Side-chain swaps in a minibinder designed against an acyl carrier protein

The target is an acyl carrier protein from Oscillospiraceae: MVKEKIIEMLAEATDVEASTITLDTKFSDLGVDSLDMTEMCMDLEDEFGIEFTPSPEITTVGKLVEAVEKLTNED

The starting binder has 77 residues: SIPISMLPPAQRKVAEKTANNVLVFLPDLTRGVSVSRIESIIADFVRDNAGKGWSDREMIKRAVLYAERVLREIKNQ

Folding the sequences together gives this model.
């Protein structure tokens, strides 16, 4: 769910096919700029009802998925 | 220029999100520039544009673009 949504957002932002995006994909390899990433982080907050602050180690899709899942799995 | 701590709380939150995104997503531009300088660039922008009627989302987007532009100019000097 989180993984699929993030991949969908990245594919839409970059015009890259979703099937080519994996957890190991780096944001720099997708050509996303700082504005795209800023918008995506805000969209994820709205979609999952979380407050999310990115950190320097979030360089790949998988690390972003992990960070968001951690926040959404807190009951 | 002013520090982020001088902003009203709502403006401070916007500036903090902006600074965090700039530091995380623009590491090549922020290398060698102090965090306090980056924060002041953003705080000045947020303060100067607070009356424009922009949503927080719009302010953050414009502030990131502004900070990027300023940082590129610093690197070209």
């Amino acid at each position: 769910m989180v993984k699929e949504k993030i991949i969908e957002m990245l594919a839409e932002a970059t015009d890259v096919e979703a099937s080519t995006i994996t957890l190991d994909t780096k944001f720099s390899d997708l050509g996303v700029d700082s504005l795209d990433m800023t918008e995506m982080c805000m969209d994820l907050e709205d979609e999952f009802g979380i407050e999310f602050t990115p950190s320097p180690e979030i360089t790949t899709v998988g690390k972003l998925v992990e960070a968001v899942e951690k926040l959404t799995n807190e009951d | 220029s002013i520090p982020i701590s001088m902003l009203p709380p709502a403006q401070r939150k916007v500036a903090e999100k902006t600074a965090n995104n700039v530091l995380v997503f623009l590491p090549d531009l922020t290398r060698g520039v102090s965090v306090s300088r980056i924060e002041s660039i953003i705080a000045d922008f947020v303060r100067d544009n607070a009356g424009k009627g922009w949503s927080d989302r719009e302010m953050i987007k414009r502030a990131v673009l502004y900070a990027e532009r300023v940082l590129r100019e610093i690197k070209n000097q």

The site comprises a helical stretch of the target, from Ser34 to Asp46, and a loop from Glu51 to Pro56. It mixes nonpolar residues, including Leu35, Met37, Met42 and Pro54, with the acidic Glu39, Asp43, Glu45, Asp46 and Glu51. The binder faces it mainly with helices 1 and 3. All structures and effects on binding described here are computed predictions, not measurements. Each step modifies the best design so far and is compared with it, and every swap is in the binder.

Step 1 applies p.Lys17Leu to helix 1, where the lysine forms a salt bridge with target Glu45. The variant scores far below the starting design and is dropped. It has no reliable modelled placement on the target, plausibly because leucine cannot supply the positive charge that pairs with the glutamate.

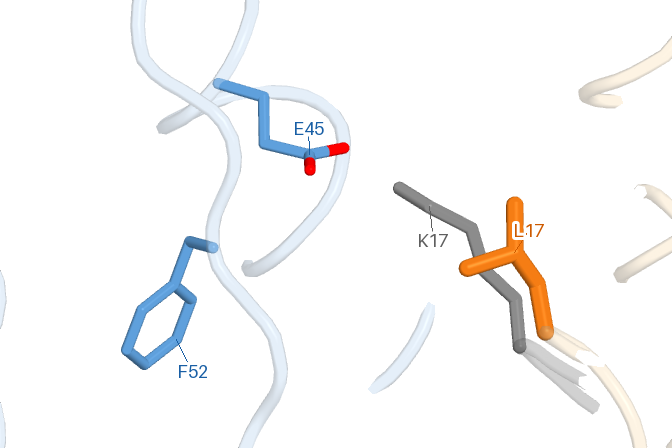
The p.Lys17Leu swap beside target Glu45 and Phe52, with the old side chain in gray, the new one in orange and target residues in blue. The close-ups each come from a single predicted structure, whose polar contacts are dashed; the text goes by what most predictions agree on, which may be fewer bonds.

Step 2, p.Val24Leu, enlarges a helix 1 residue that rests against target Pro54, Ser55 and Pro56. The swap is expected to hurt, so valine stays. The binder's position becomes uncertain, and one possible reason is that the longer side chain fits poorly against this loop.

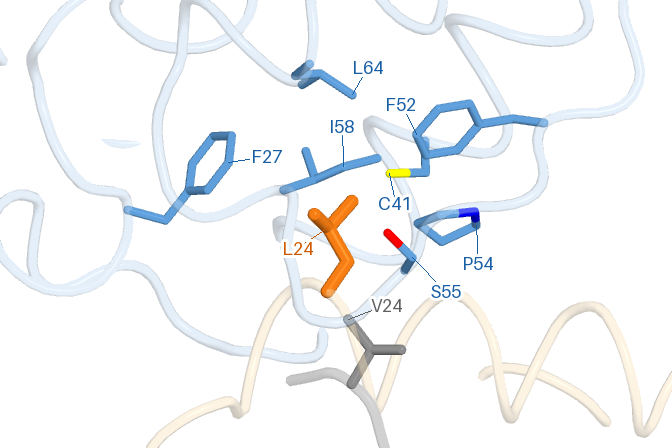
The p.Val24Leu swap, with target residues including Phe52, Pro54 and Ser55.

Step 3 tests p.Asn21His in helix 1, where asparagine only grazes target Thr38 and Pro54. The result is a predicted gain, and the swap is carried forward. His21 hydrogen-bonds to target Thr38 and lies against Thr38, Cys41 and Pro54. Its ring probably fills space that asparagine leaves open while offering a polar partner to the threonine hydroxyl.

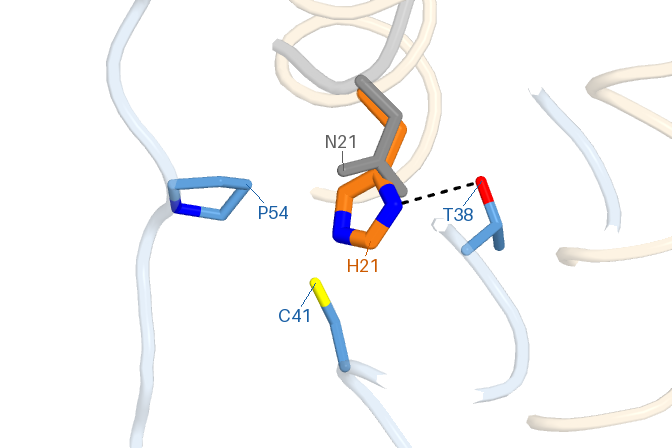
The p.Asn21His swap near target Thr38, Cys41 and Pro54.

In step 4, p.Val64Thr replaces a helix 3 valine in marginal contact with target Ser34 and Thr38. This scores below the best design so far and is set aside. Thr64 retains only a faint contact with target Thr38, and binder His21 loses its packing against target Cys41. Since threonine is about the size of valine, the cost may come from exchanging a methyl group for a hydroxyl that finds no partner on the target.

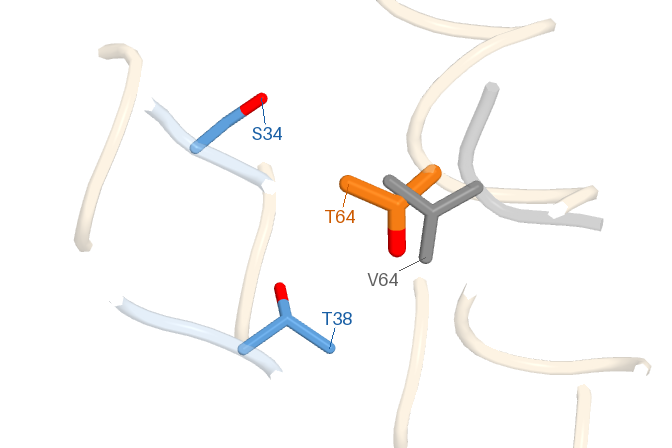
The p.Val64Thr swap opposite target Ser34 and Thr38.

Step 5 combines p.Phe25Trp, p.Ile60Phe and p.Lys61His. Phe25 in helix 1 nestles among target Ser34, Met37, Cys41 and Pro54. In helix 3, Ile60 meets target Met42, while Lys61 runs along target Leu35, Glu39 and Met42 and pairs with the charge of Glu39. A large predicted loss follows, and none is kept. No dependable pose emerges. Crowding by the larger rings and removal of the salt bridge are both plausible causes that cannot be separated here.

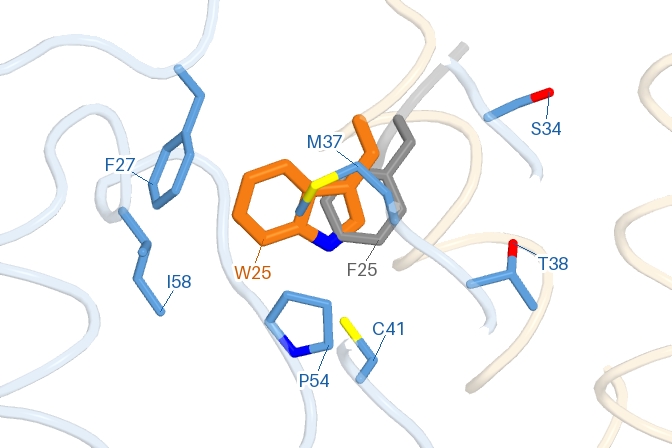
The p.Phe25Trp swap among target residues including Ser34, Met37, Cys41 and Pro54.

Step 6 makes p.Leu65Met at a helix 3 position that leans on target Leu35. The prediction is essentially unchanged, and leucine is retained. Methionine makes the same contact, suggesting that a flexible chain of similar size serves about as well.

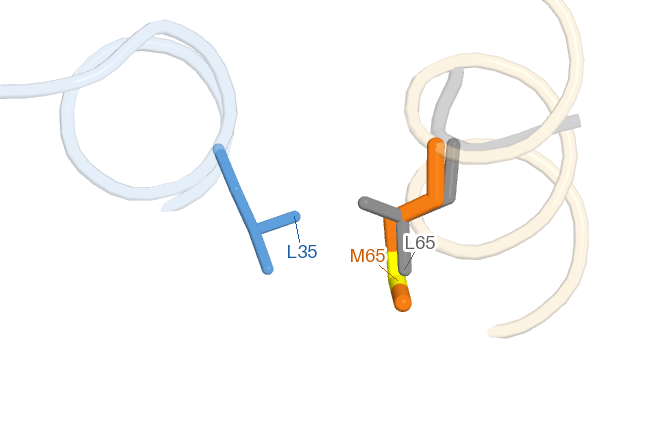
The p.Leu65Met swap next to target Leu35.

Step 7 introduces p.Leu26Phe in the loop after helix 1, where leucine sits against target Ser34. The swap is predicted to destabilize the complex and is not adopted. Phe26 still meets that serine, and the backbone of binder Phe25 gains a hydrogen bond to it, so the contacts do not explain the loss.

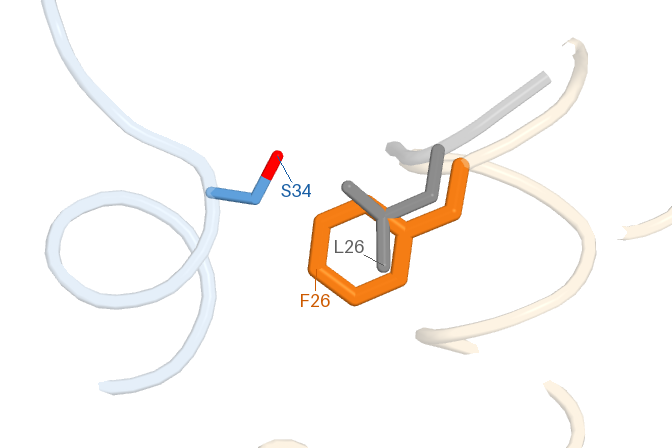
The p.Leu26Phe swap beside target Ser34.

Step 8 alters helix 3 with p.Lys61Asp, p.Leu65Ile and p.Glu68Thr. Lys61 bridges to target Glu39 and touches target Leu35 and Met42, Leu65 also meets Leu35, and Glu68 skims target Ser34. Together the swaps score below the best design so far and are discarded. Asp61 puts a negative charge near target Glu39, Ile65 hardly reaches target Leu35, and Thr68 makes no lasting contact. Binder Arg57 gains a hydrogen bond to the backbone of target Glu39 but loses its salt bridge with target Asp46. Charge repulsion is a likely contributor, though it is not tested alone.

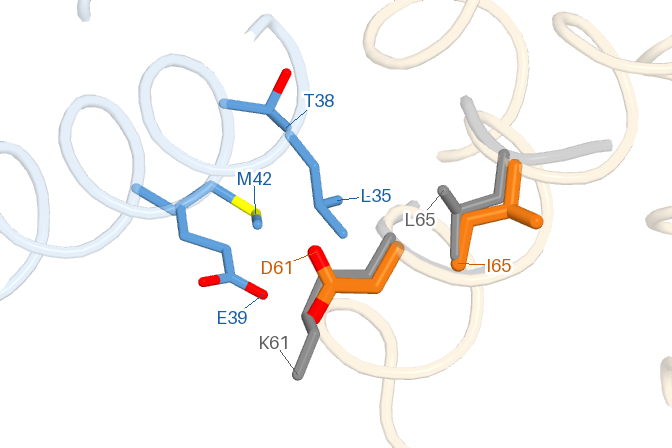
The p.Lys61Asp and p.Leu65Ile swaps facing target Leu35, Thr38, Glu39 and Met42.

Step 9 joins p.Lys17Arg, p.Arg57Tyr and p.Lys61Asp. The lysines pair with target Glu45 and Glu39, respectively, and Arg57 in helix 3 pairs with target Asp43 and Asp46 while lying over Met42. The set is expected to hurt greatly and is rejected. The binder cannot be placed with confidence, probably because helix 3 now presents a neutral ring and an acid to an acidic surface.

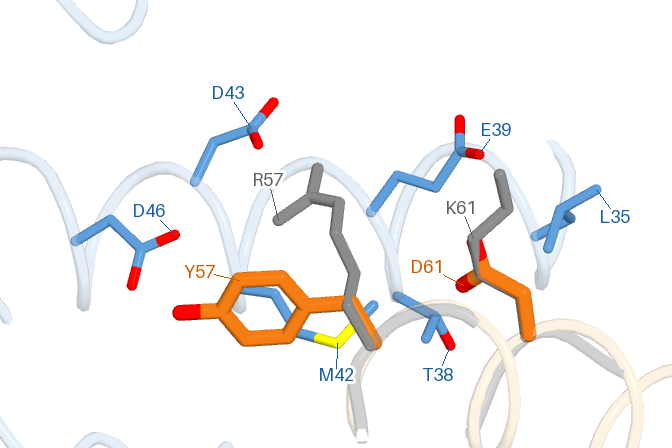
The p.Arg57Tyr and p.Lys61Asp swaps, overlaid on the earlier design's pose, with target residues including Glu39, Met42, Asp43 and Asp46.

Step 10 brings together p.Val24Ile, p.Leu26His and p.Leu65Arg, whose original residues contact the target at Pro54 through Pro56, Ser34 and Leu35, respectively. The variant scores far below the best design so far, which stands. Ile24 keeps the loop contacts and His26 adds a hydrogen bond to target Ser34, but Arg65 only brushes target Leu35. Replacing nonpolar leucines with polar side chains may cost more than that bond returns, although the isoleucine could also contribute.

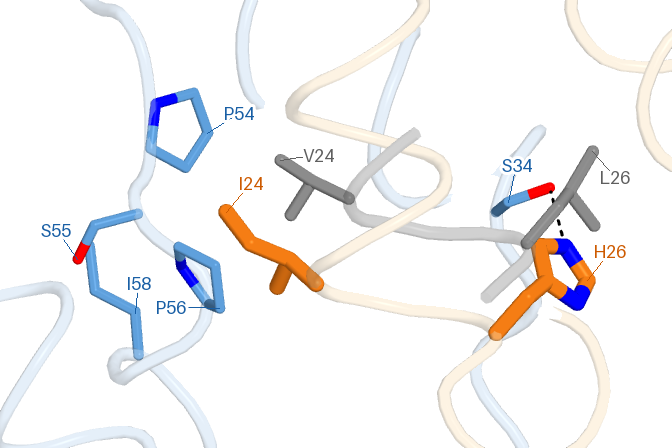
The p.Val24Ile and p.Leu26His swaps, with target residues including Ser34, Pro54, Ser55 and Pro56.

In step 11, p.Val64Phe replaces the helix 3 valine that lightly touches target Ser34 and Thr38. It is predicted to stabilize the complex and joins His21 in the best design so far. Phe64 packs against target Ser34, Leu35 and Thr38, and binder Phe25 now reaches Thr38 too. The ring seems to fill a gap between the helices, outweighing the packing lost between binder His21 and target Cys41 and between binder Lys61 and target Leu35 and Met42.

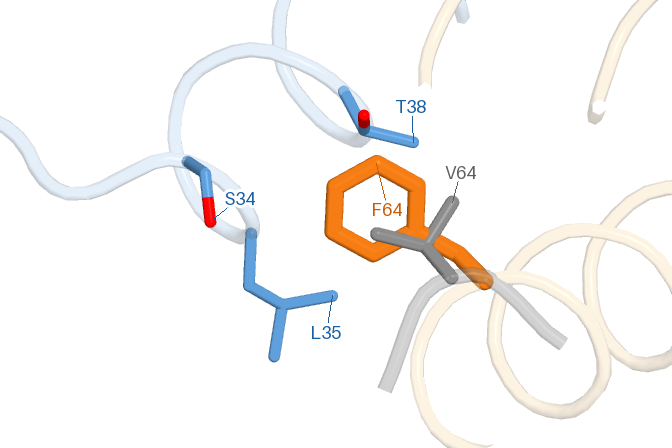
The p.Val64Phe swap opposite target Ser34, Leu35 and Thr38.

Step 12, p.Leu65Gln, changes the leucine that adjoins target Leu35. The predicted effect is about neutral, and the swap is not carried forward. Glutamine preserves the contact, perhaps through its methylene groups, so a fully nonpolar side chain appears unnecessary here.

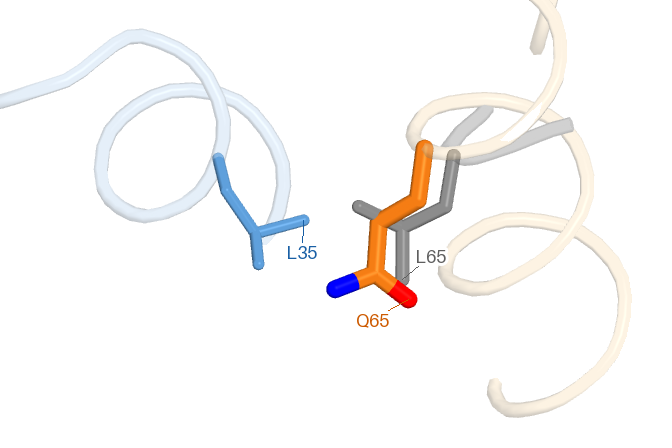
The p.Leu65Gln swap next to target Leu35.

Step 13 combines p.Asn20Trp, p.His21Trp and p.Phe64Gln. Asn20 in helix 1 by now only skirts target Thr53 and Pro54, His21 hydrogen-bonds to target Thr38 and meets Pro54, and Phe64 covers target Ser34, Leu35 and Thr38. The predicted loss is large, and the earlier residues remain. Trp20 makes little contact, while Trp21 lies against target Thr38 and Cys41 without the hydrogen bond. Gln64 hydrogen-bonds to target Thr38 and the Ser34 backbone but leaves target Leu35, which binder Lys61 touches again. Binder Phe25 loses target Cys41. The new polar bonds apparently fail to offset the disturbed ring packing, though no single swap can be blamed.

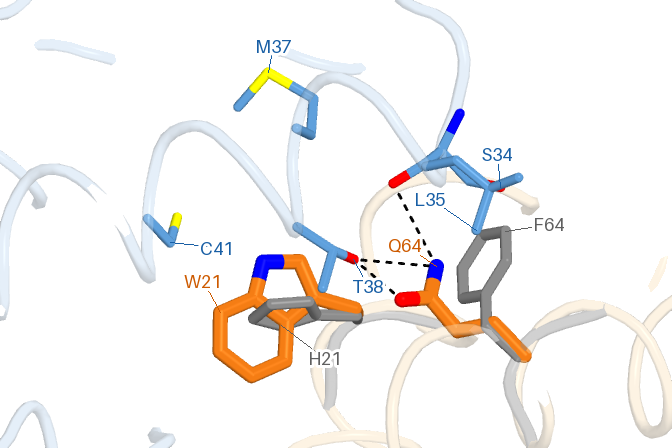
The p.His21Trp and p.Phe64Gln swaps, with the old binder overlaid on the new pose, near target Ser34, Leu35, Met37, Thr38 and Cys41.

Step 14 makes p.Asn20Gln, p.Val24Ile and p.Leu65Phe. Asn20 sits loosely by target Thr53 and Pro54, Val24 rests on target Pro54 through Pro56, and Leu65 meets target Leu35. This combination is predicted to destabilize the complex strongly and is dropped. Gln20 grazes target Thr53, Ile24 keeps the loop contacts, and binder Lys61 gains packing against target Glu39, but Phe65 has no consistent contact with the target. That lost contact may matter, as may the extra bulk of isoleucine, which is shared with step 10.

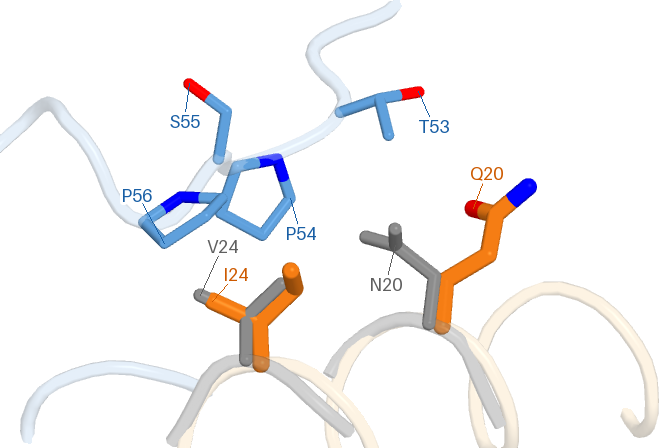
The p.Val24Ile and p.Asn20Gln swaps along target Thr53, Pro54, Ser55 and Pro56.

Step 15 tests p.Lys17Arg, p.Phe25Ser and p.Phe64Ser. Lys17 pairs with target Glu45, and the phenylalanines between them cover target Ser34, Leu35, Met37, Thr38, Cys41 and Pro54. Scoring far below the best design so far, the variant is discarded. Its bound arrangement is unresolved. Arginine conserves the charge, so the likelier cause is that small, polar serines cannot replace the aromatic surface.

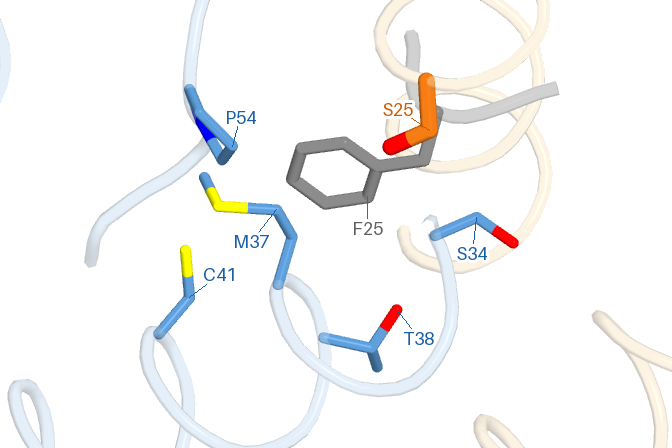
The p.Phe25Ser swap among target Ser34, Met37, Thr38, Cys41 and Pro54.

Step 16 applies p.Val24Thr to the valine lying on target Pro54, Ser55 and Pro56. The outcome is a predicted loss, and valine is kept. Thr24 hydrogen-bonds to the backbone of target Pro54 and still touches Pro54 and Ser55, but no longer Pro56. Nonpolar fit against this loop seems to be worth more than the added bond.

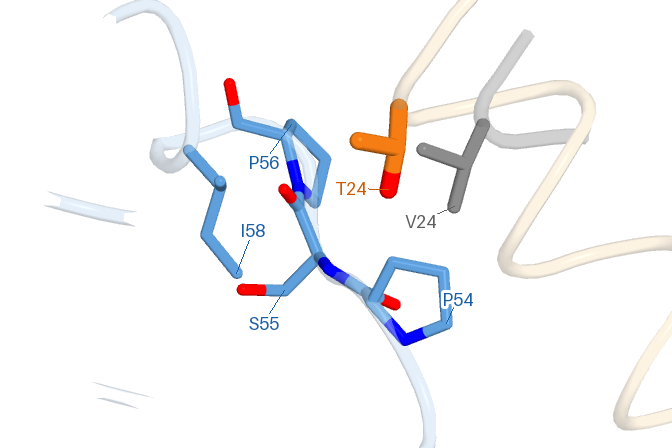
The p.Val24Thr swap beside target Pro54, Ser55, Pro56 and Ile58.

Step 17 groups p.Lys13Phe, p.Arg57Trp and p.Phe64Leu. Lys13 in helix 1 has only a glancing contact with target Glu51 at this stage, Arg57 lies over target Met42 and bridges to Asp43 and Asp46, and Phe64 covers target Ser34, Leu35 and Thr38. These swaps are expected to hurt severely and are not retained. The prediction settles on no trustworthy pose, possibly because positive charges are removed just as the side chain at position 64 shrinks.

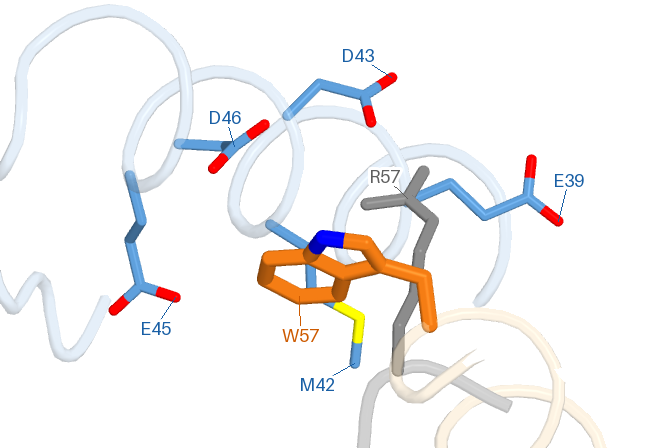
The p.Arg57Trp swap facing target Glu39, Met42, Asp43, Glu45 and Asp46.

Step 18 introduces p.Pro3Leu in the N-terminal loop, p.Val14Ile in helix 1 and p.Tyr66Asp in helix 3, where none of the original residues is in sustained contact with the target. The variant scores above the best design so far, and all three swaps are kept. The new residues make no steady contact either, so the contacts offer no explanation. An indirect effect on the binder's own structure is possible, and no individual swap can be credited.

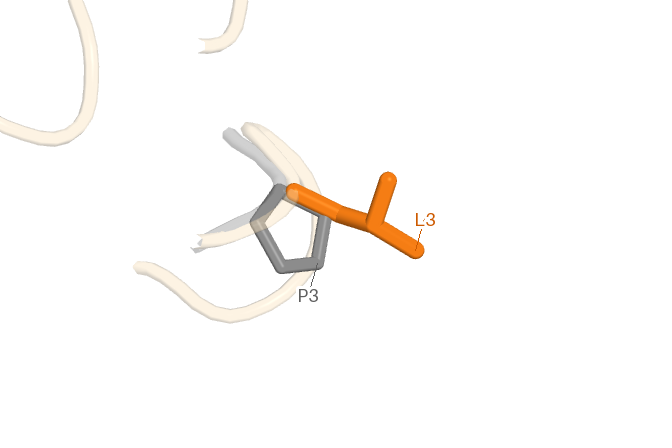
The p.Pro3Leu swap, with no target residue near enough to be drawn.

The best design overall carries p.Pro3Leu, p.Val14Ile, p.Asn21His, p.Val64Phe and p.Tyr66Asp. It scores far above the starting design, and its interface is predicted with confidence.

Its sequence is: SILISMLPPAQRKIAEKTANHVLVFLPDLTRGVSVSRIESIIADFVRDNAGKGWSDREMIKRAFLDAERVLREIKNQ

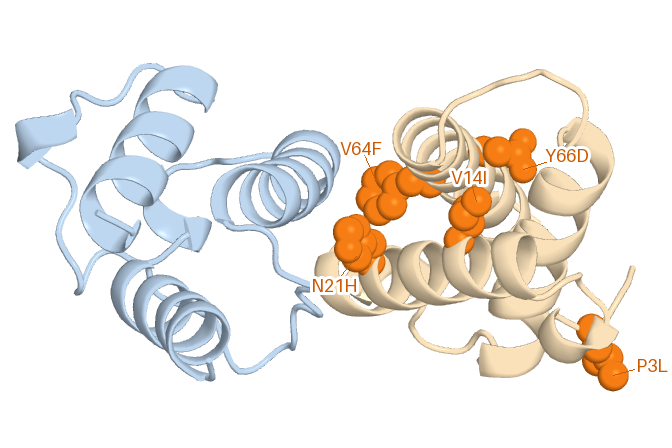
The whole final complex, with the target in pale blue, the binder in pale orange and side chains that differ from the start as orange spheres.

Against this target, the predictions favor rings gathered around target Thr38. Histidine at binder position 21 provides both packing and a hydrogen bond, and phenylalanine at 64 covers target Ser34, Leu35 and Thr38; each is a predicted gain as a single swap. Binder Phe25 spans the target's helix and loop, although its replacements are tested only in combinations. Around these rings, valine at 24 is preferred to leucine or threonine, leucine at 26 is preferred to phenylalanine, and binder Ile60 supplies nonpolar contact with target Met42. Position 65 is more tolerant, accepting leucine, methionine or glutamine, all of which reach target Leu35.

The predictions also favor positive side chains opposite the target's acids: binder Lys13 with Glu51, Lys17 with Glu45, Arg57 with Asp43 and Asp46, and Lys61 with Glu39. Only Lys17 is tested alone, but every variant that removes one of these charges is a predicted loss. The changes to avoid are therefore neutralizing or reversing those charges, replacing the central rings with small polar residues, and giving up a close nonpolar fit for an extra hydrogen bond.